User: The target is a type II toxin-antitoxin system mRNA interferase toxin of the RelE/StbE family, from Spirochaetota.

Target sequence: MTVKKYKINIYPSAEKDLLEIKEYFVNKLKTSPNNLFQKFYDSLDLLEFNPTIHSLVKDTYLNQLGYRMYPIDNFLVFYVIVNDEIQIHRFLYGKRDYLLIL

Starting nanobody, numbered sequentially like the target: QVQLVESGGGLVQAGGSLRLSCAASESISSFRSIGWFRQAPGPEREFVATIIILVDSTYYRNSVKGRFTISRDNAKNTVYLQMNNMKPEDTAVYYCAAAKETGIPTEDDYDYWGQGTQVTVSS

This is the structural model for those sequences.
Amino acid sequence: MTVKKYKINIYPSAEKDLLEIKEYFVNKLKTSPNNLFQKFYDSLDLLEFNPTIHSLVKDTYLNQLGYRMYPIDNFLVFYVIVNDEIQIHRFLYGKRDYLLIL
Amino acid sequence: QVQLVESGGGLVQAGGSLRLSCAASESISSFRSIGWFRQAPGPEREFVATIIILVDSTYYRNSVKGRFTISRDNAKNTVYLQMNNMKPEDTAVYYCAAAKETGIPTEDDYDYWGQGTQVTVSS
Repeated sequence: MTVKKYKINIYPSAEKDLLEIKEYFVNKLKTSPNNLFQKFYDSLDLLEFNPTIHSLVKDTYLNQLGYRMYPIDNFLVFYVIVNDEIQIHRFLYGKRDYLLIL
Repeated sequence: QVQLVESGGGLVQAGGSLRLSCAASESISSFRSIGWFRQAPGPEREFVATIIILVDSTYYRNSVKGRFTISRDNAKNTVYLQMNNMKPEDTAVYYCAAAKETGIPTEDDYDYWGQGTQVTVSS
């Protein structure tokens, strides 16, 4: 059993993604993104102690960069592990071509 | 220097309600997150609830979801924790805490802390 706790670092790119999602829910869907964001923040608690729980992205380039991804509802979280830090790079609607955006 | 001052603690019977206030010495909008932690006798502080300022969203410890509500009044530079249907397990010193660098609800990332206010829930 590992007790190592990794530091979570939400990158500015992922913060921008969160803001865009909030604006979409509030302005277009007329509903709150709080349930989605609750799930997102809950997922970070799990990563702190299990950073490799999610698979590496299958694309060769992103794989070699160490990108891992996992779904939350219709969205995908993209992160890398660098030393003792988990870097959250993007939080994207799952039907977007993330190879063009990353 | 950022100062956070809690108030509203006290004794309440199980099933009762209590509202905590945290007055900040500067605008709530200047933080990345601001919220509440608690410490019962013995173990480490545990996260309770926070407001994530960038996206104006709230995040809760699972054991308090549906019972506790965090809110803010920007004009008063104050954050509130409404605690309903309280249980003896909620007995703790409650701390207001704020972060300027990150919005993650992890104790290590909160730089500013109040002195704490005691909440006791009798059975």

Advisor: All structures and binding outcomes here are computational estimates, and none has been measured.

User: In the first trial, what do V55W, S57Y, T58Q and Y59T do to the nanobody?

Advisor: They are expected to reduce affinity sharply, and no reliable binding mode emerges. In the starting CDR2, Val55 rests against target Leu18 and Phe37, while Tyr59 lies along target Gln38, Tyr41 and Asp42 and hydrogen bonds to Asp42 and Asp45. Added bulk and the lost tyrosine are both plausible causes.

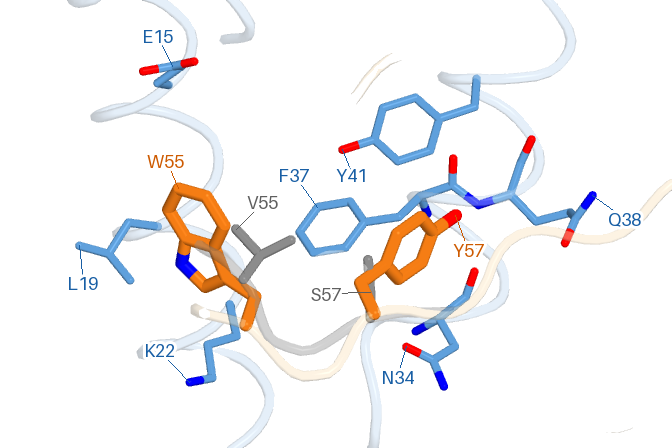
V55W and S57Y overlaid on the earlier pose near target Phe37, Gln38 and Tyr41, with old side chains gray, new ones orange and target residues blue. These views use one predicted model apiece and draw its polar contacts as dashes; only those that persist from model to model count as bonds in the text.

User: What about R32G, D56G, S57A and Y59R?

Advisor: Predicted affinity stays about level, so the baseline stands. Binder position 32 loses its salt bridge to target Glu15, but in a shifted pose Arg59 pairs with target Asp45 and Glu48, and Ala57 nestles against Gln38 and Tyr41. These gains may offset the losses.

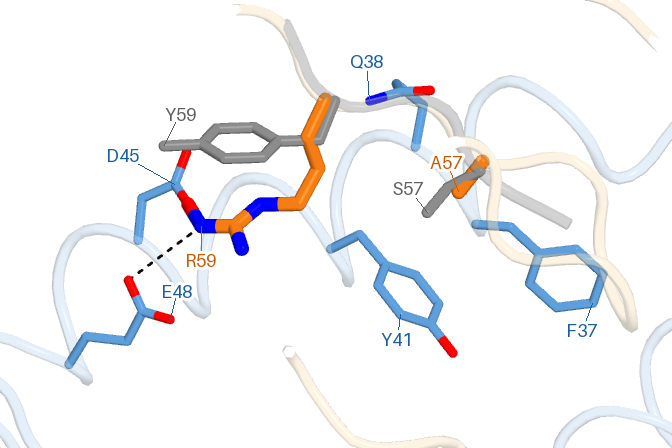
Y59R and S57A near target Gln38, Tyr41, Asp45 and Glu48, with the old binder overlaid on the new pose.

User: And Y59S alone?

Advisor: A large drop in affinity is expected, with no dependable pose. Serine keeps a hydroxyl, but is probably too short to cover target Tyr41 or reach Asp42 and Asp45 as tyrosine does.

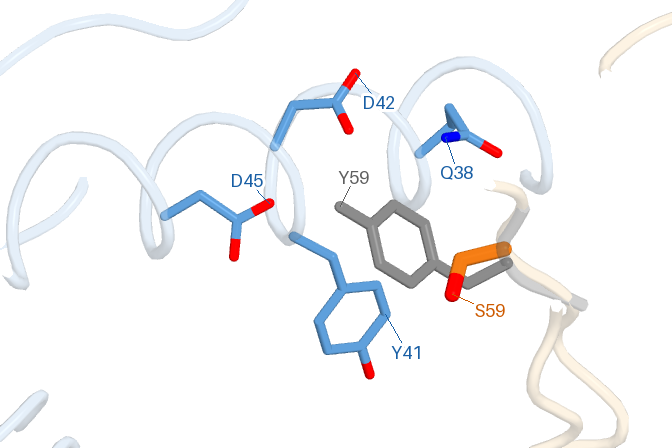
Y59S overlaid on the earlier pose beside target Gln38, Tyr41, Asp42 and Asp45.

User: How does Y59D fare?

Advisor: It too is expected to reduce affinity greatly, and the complex is uncertain. Aspartate removes the ring and would put negative charge near target Asp42 and Asp45. Since neutral serine also fares poorly, lost reach may matter as much as repulsion.

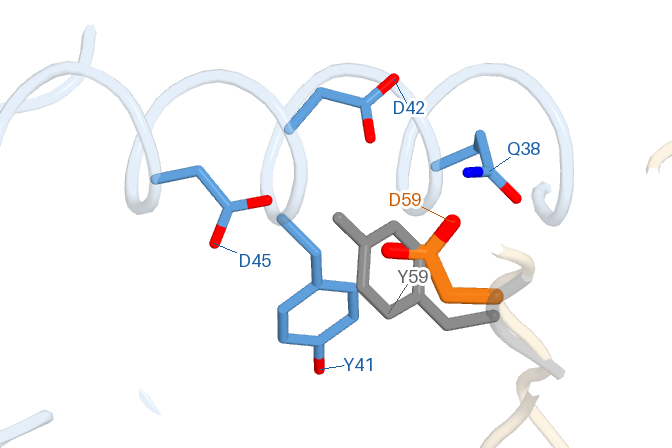
Y59D overlaid on the earlier pose beside target Tyr41, Asp42 and Asp45.

User: Suppose S57T accompanies Y59D.

Advisor: Modelled affinity again falls far below the baseline, without a credible pose. Binder Ser57 only grazes target Asn34, Phe37 and Tyr41, and an extra methyl group there apparently cannot make up for losing Tyr59.

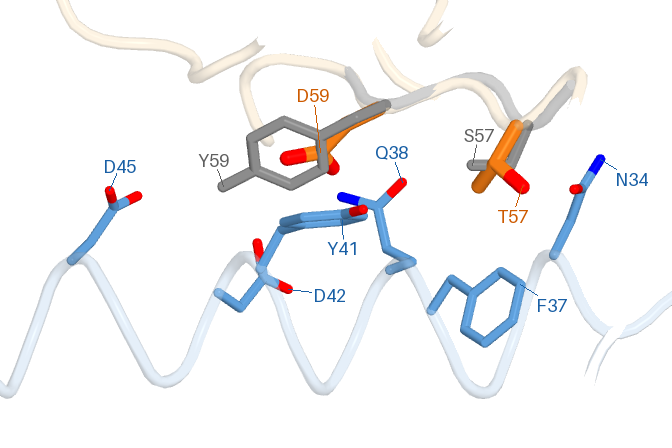
Y59D and S57T overlaid on the earlier pose near target Phe37, Tyr41, Asp42 and Asp45.

User: What happens with I52R, L54I, Y59D and I104F?

Advisor: The set is expected to reduce affinity severely, leaving the binding mode unresolved. In the baseline, binder Ile52 meets target Tyr41, Leu54 meets Glu15, and Ile104 covers Ile8 and Ile10. Y59D alone is already very damaging, so this says little about the other mutations.

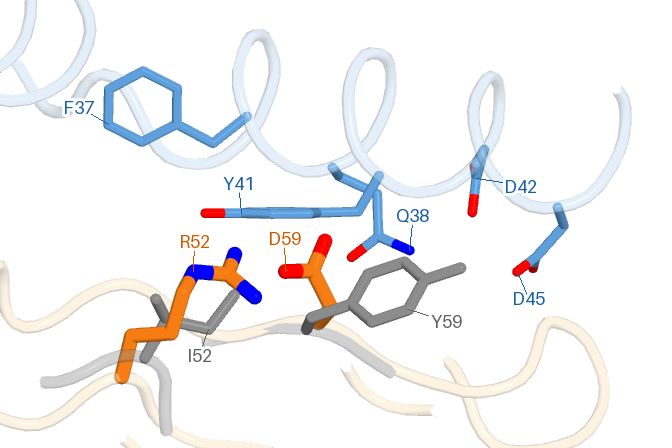
Y59D and I52R overlaid on the earlier pose near target Tyr41, Asp42 and Asp45.

User: What do P105T and T106N in CDR3 do?

Advisor: They are expected to enhance affinity greatly, and both enter the baseline. Binder Pro105 has no persistent contact, whereas Thr105 hydrogen bonds to target Asp45. Asn106 only brushes target Lys5 and Glu48. CDR2 also resettles, with new hydrogen bonds from Ser57 to target Tyr41 and from the Val55 backbone to Lys22, while the backbone bond to Gln38 passes from binder Tyr60 to Thr58. A hydroxyl suits the acidic partner, though neither mutation can be credited alone.

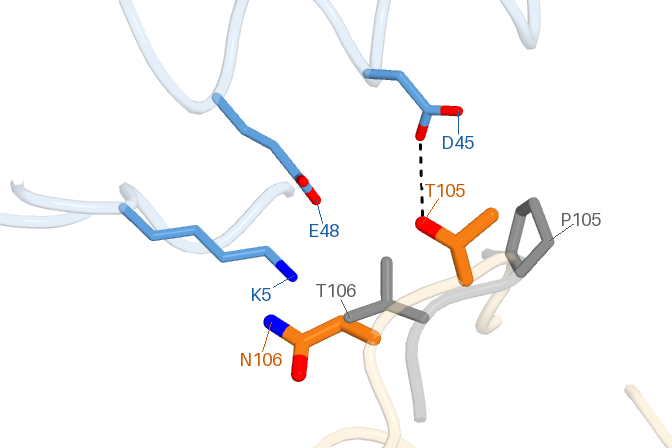
P105T and T106N beside target Lys5, Asp45 and Glu48.

User: On that baseline, what about S57E, Y59F, N106Q and D109N?

Advisor: A steep loss of affinity is predicted, with no trustworthy pose. Phe59 lacks the hydroxyl that bonds to target Asp42, Glu57 replaces the serine bonded to Tyr41, and Asn109 cannot keep the salt bridge to Lys7. The combined result cannot separate these effects.

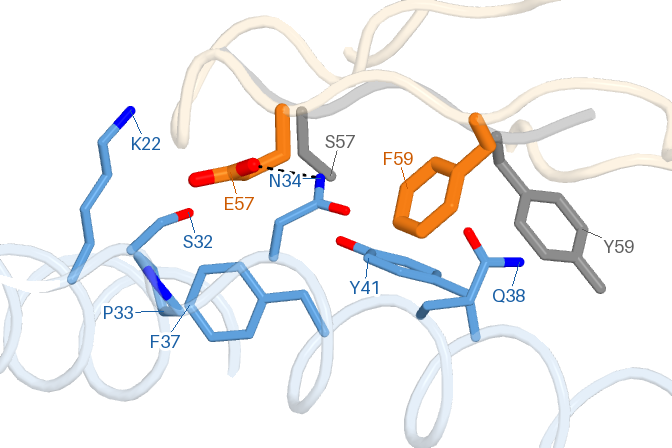
S57E and Y59F near target Asn34, Phe37, Gln38 and Tyr41.

User: And D109N by itself?

Advisor: This mutation is expected to enhance affinity, and it is carried forward. Asn109 gives up the salt bridge but still lies against target Lys7, and it hydrogen bonds to the backbone of Ile8, in a strand. Binder Glu101 takes over the pairing with Lys7. An amide can donate a hydrogen bond where a carboxylate cannot, which may explain the gain.

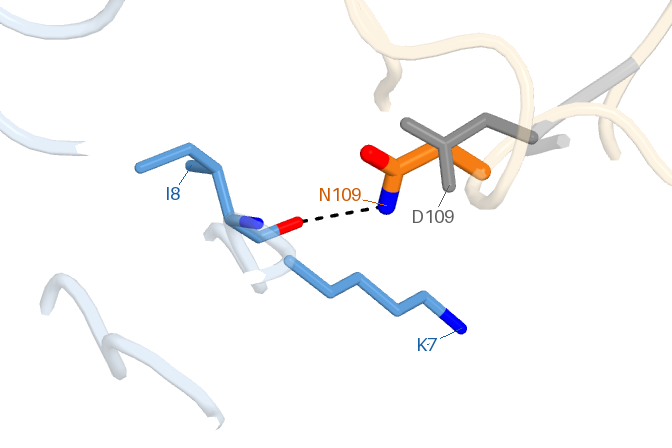
D109N beside target Lys7 and Ile8.

User: What does I104L do?

Advisor: Expected affinity drops substantially. Ile104 spans target Ile10 and Tyr41, while Leu104 leaves Ile10 for Leu44, keeping Tyr41. Binder Asn109 loses its bond to the Ile8 backbone. Hydrogen bonds appear from binder Arg32 to the target's Ile10 backbone and from Tyr59 to Asp45, but the different branching seems to unsettle CDR3 along the strand.

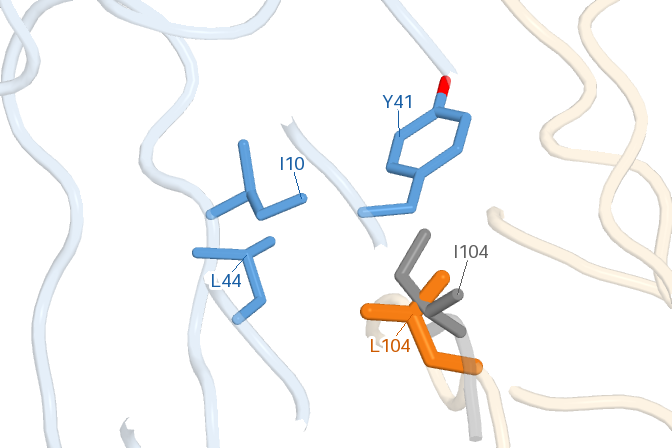
I104L among target Ile10, Tyr41 and Leu44.

User: How about V55I, D56Q, T58Y and Y59E?

Advisor: They are expected to reduce affinity heavily, and no convincing complex forms. Binder Val55 fits against target Leu18, Lys22 and Phe37, and Thr58 bonds to Gln38 through its backbone. Larger residues might disturb both, while Glu59 would bring another acid toward target Asp42.

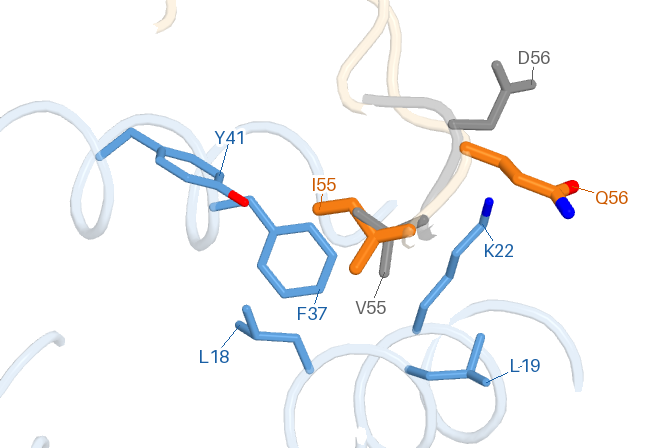
V55I and D56Q near target Leu18, Lys22 and Phe37.

User: What comes of L54R with D56V?

Advisor: The prediction is much weaker binding. Leu54 rests on target Glu15, but Arg54 forms no salt bridge there and merely skims Leu19. Binder position 56 hardly meets target Lys22 either way. The pose moves, and CDR3 loses its links to target Lys7, Ile8 and Glu15, which may account for the drop.

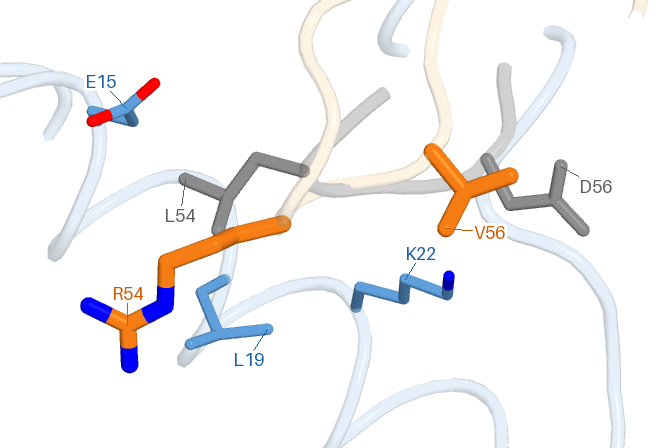
L54R and D56V near target Glu15, Leu19 and Lys22.

User: And E101R, I104L, T105F and N109D together?

Advisor: Affinity is expected to remain about the same, and the baseline is unchanged. Arg101 places a like charge near target Lys7, and Asp109 loses the bond to the Ile8 backbone. However, Phe105 trades its hydrogen bond for packing across target Leu44, Asp45 and Glu48, binder Asn106 bonds to Glu48, and Leu104 retains both Ile10 and Tyr41. The changes may roughly cancel.

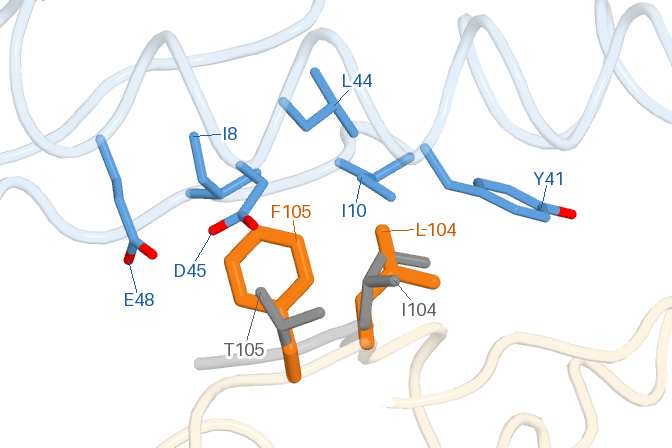
T105F and I104L near target Ile10, Tyr41, Leu44, Asp45 and Glu48.

User: What about S33Q, L54Y, E101K and I104L?

Advisor: The combination is expected to enhance affinity, and all four join the baseline. Tyr54 keeps the packing against target Glu15, and Gln33 makes no lasting contact. Lys101 gives up the salt bridge to target Lys7 and only grazes Asn9 and Glu85. Leu104 again sits on target Tyr41 and Leu44, but now binder Asn109 keeps its bond to Ile8, Thr102 bonds backbone to backbone with Ile10, and Tyr59 regains Asp45. The firmer hold on the strand may be why leucine is tolerated here, though no single mutation can take the credit.

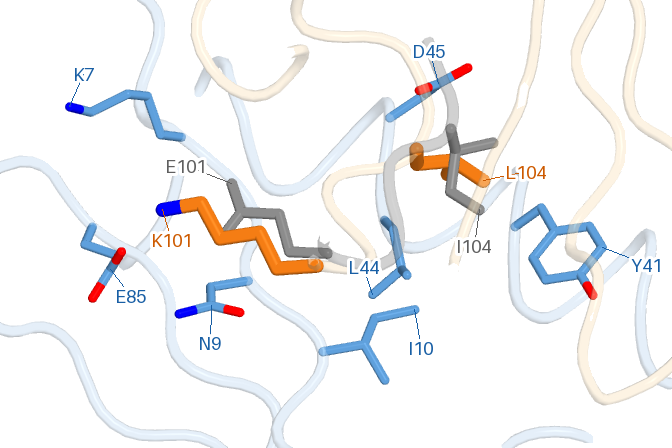
I104L and E101K near target Lys7, Asn9, Tyr41, Leu44 and Glu85.

User: What follows from Q33S, I52F, G103F and T105F?

Advisor: These are expected to reduce affinity, so they are not kept. Phe52 still meets target Tyr41, and Phe103 adds packing against Asn9. Phe105 touches target Asp45 without hydrogen bonding, and binder Tyr59 loses its bond to that residue too. The added rings apparently do not repay those polar contacts.

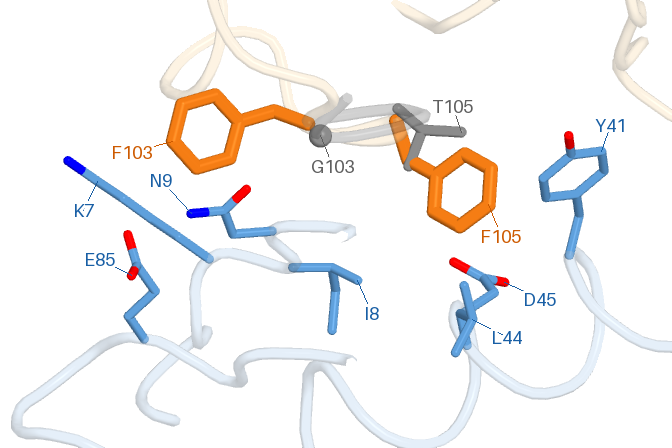
T105F and G103F near target Asn9, Leu44 and Asp45.

User: And Y54L, K101E, T105P and N106T?

Advisor: Restoring these starting residues is expected to reduce affinity considerably. Leu54 still contacts target Glu15, but Pro105 cannot hydrogen bond to Asp45, and Glu101 and Thr106 find no stable partners. As the pose shifts, CDR2 loses its hydrogen bonds to target Lys22 and Tyr41. This largely mirrors the gain from P105T and T106N, although the other reversions may contribute.

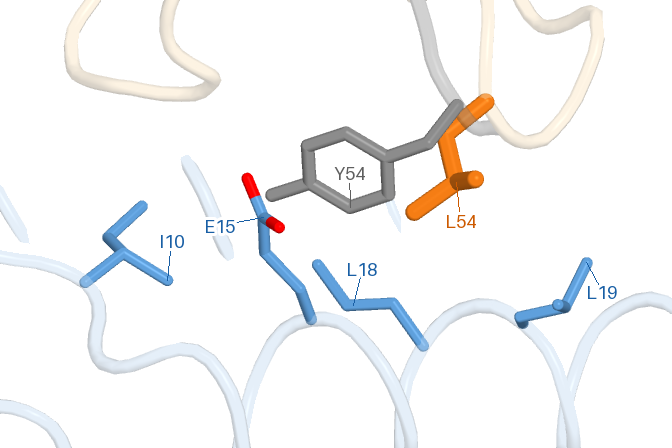
Y54L near target Glu15, Leu18 and Leu19.

User: Which design is best overall, and what does this target want?

Advisor: The best carries S33Q, L54Y, E101K, I104L, P105T, T106N and D109N. It has a confidently modelled interface and is expected to bind far more tightly than the start.

Its sequence is: QVQLVESGGGLVQAGGSLRLSCAASESISSFRQIGWFRQAPGPEREFVATIIIYVDSTYYRNSVKGRFTISRDNAKNTVYLQMNNMKPEDTAVYYCAAAKKTGLTNEDNYDYWGQGTQVTVSS

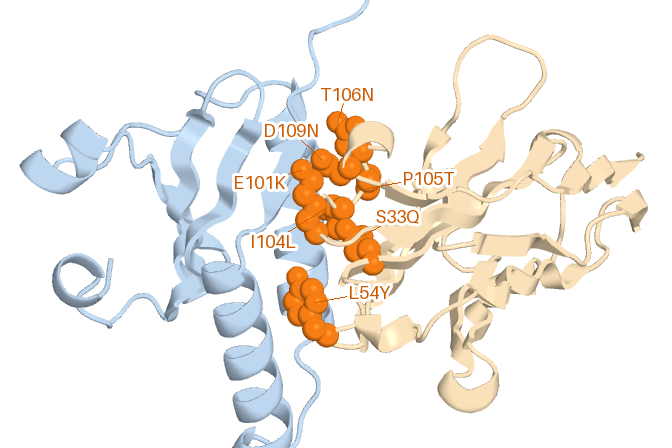
The final complex, with the target pale blue, the binder pale orange and side chains that differ from the start as orange spheres.

The predictions favor a binder that surrounds target Tyr41 and offers hydrogen bond donors to the acidic helix face at Asp42 and Asp45. Binder Tyr59 does both, supported by Ile52 and Ser57 at Tyr41 and by Thr105, introduced with Asn106, at Asp45. Arginine at 59 is tolerated in one combination, suggesting a need for reach and donor groups.

On the neighboring helix, the favored design places binder Val55 against target Leu18, Leu19 and Lys22, Tyr54 against Glu15, and Arg32 in a salt bridge with Glu15. Along the target strand, it uses the neutral amide of Asn109 and the backbone of Thr102 to bond to Ile8 and Ile10. Binder position 104 takes a branched hydrophobic residue, with leucine tolerated only alongside other changes.

The predictions disfavor short or acidic residues at binder position 59 and, on evidence from combined mutations, proline at 105, arginine at 54 and added bulk around 55 to 58. Changes that loosen CDR3 from the target strand also call for caution.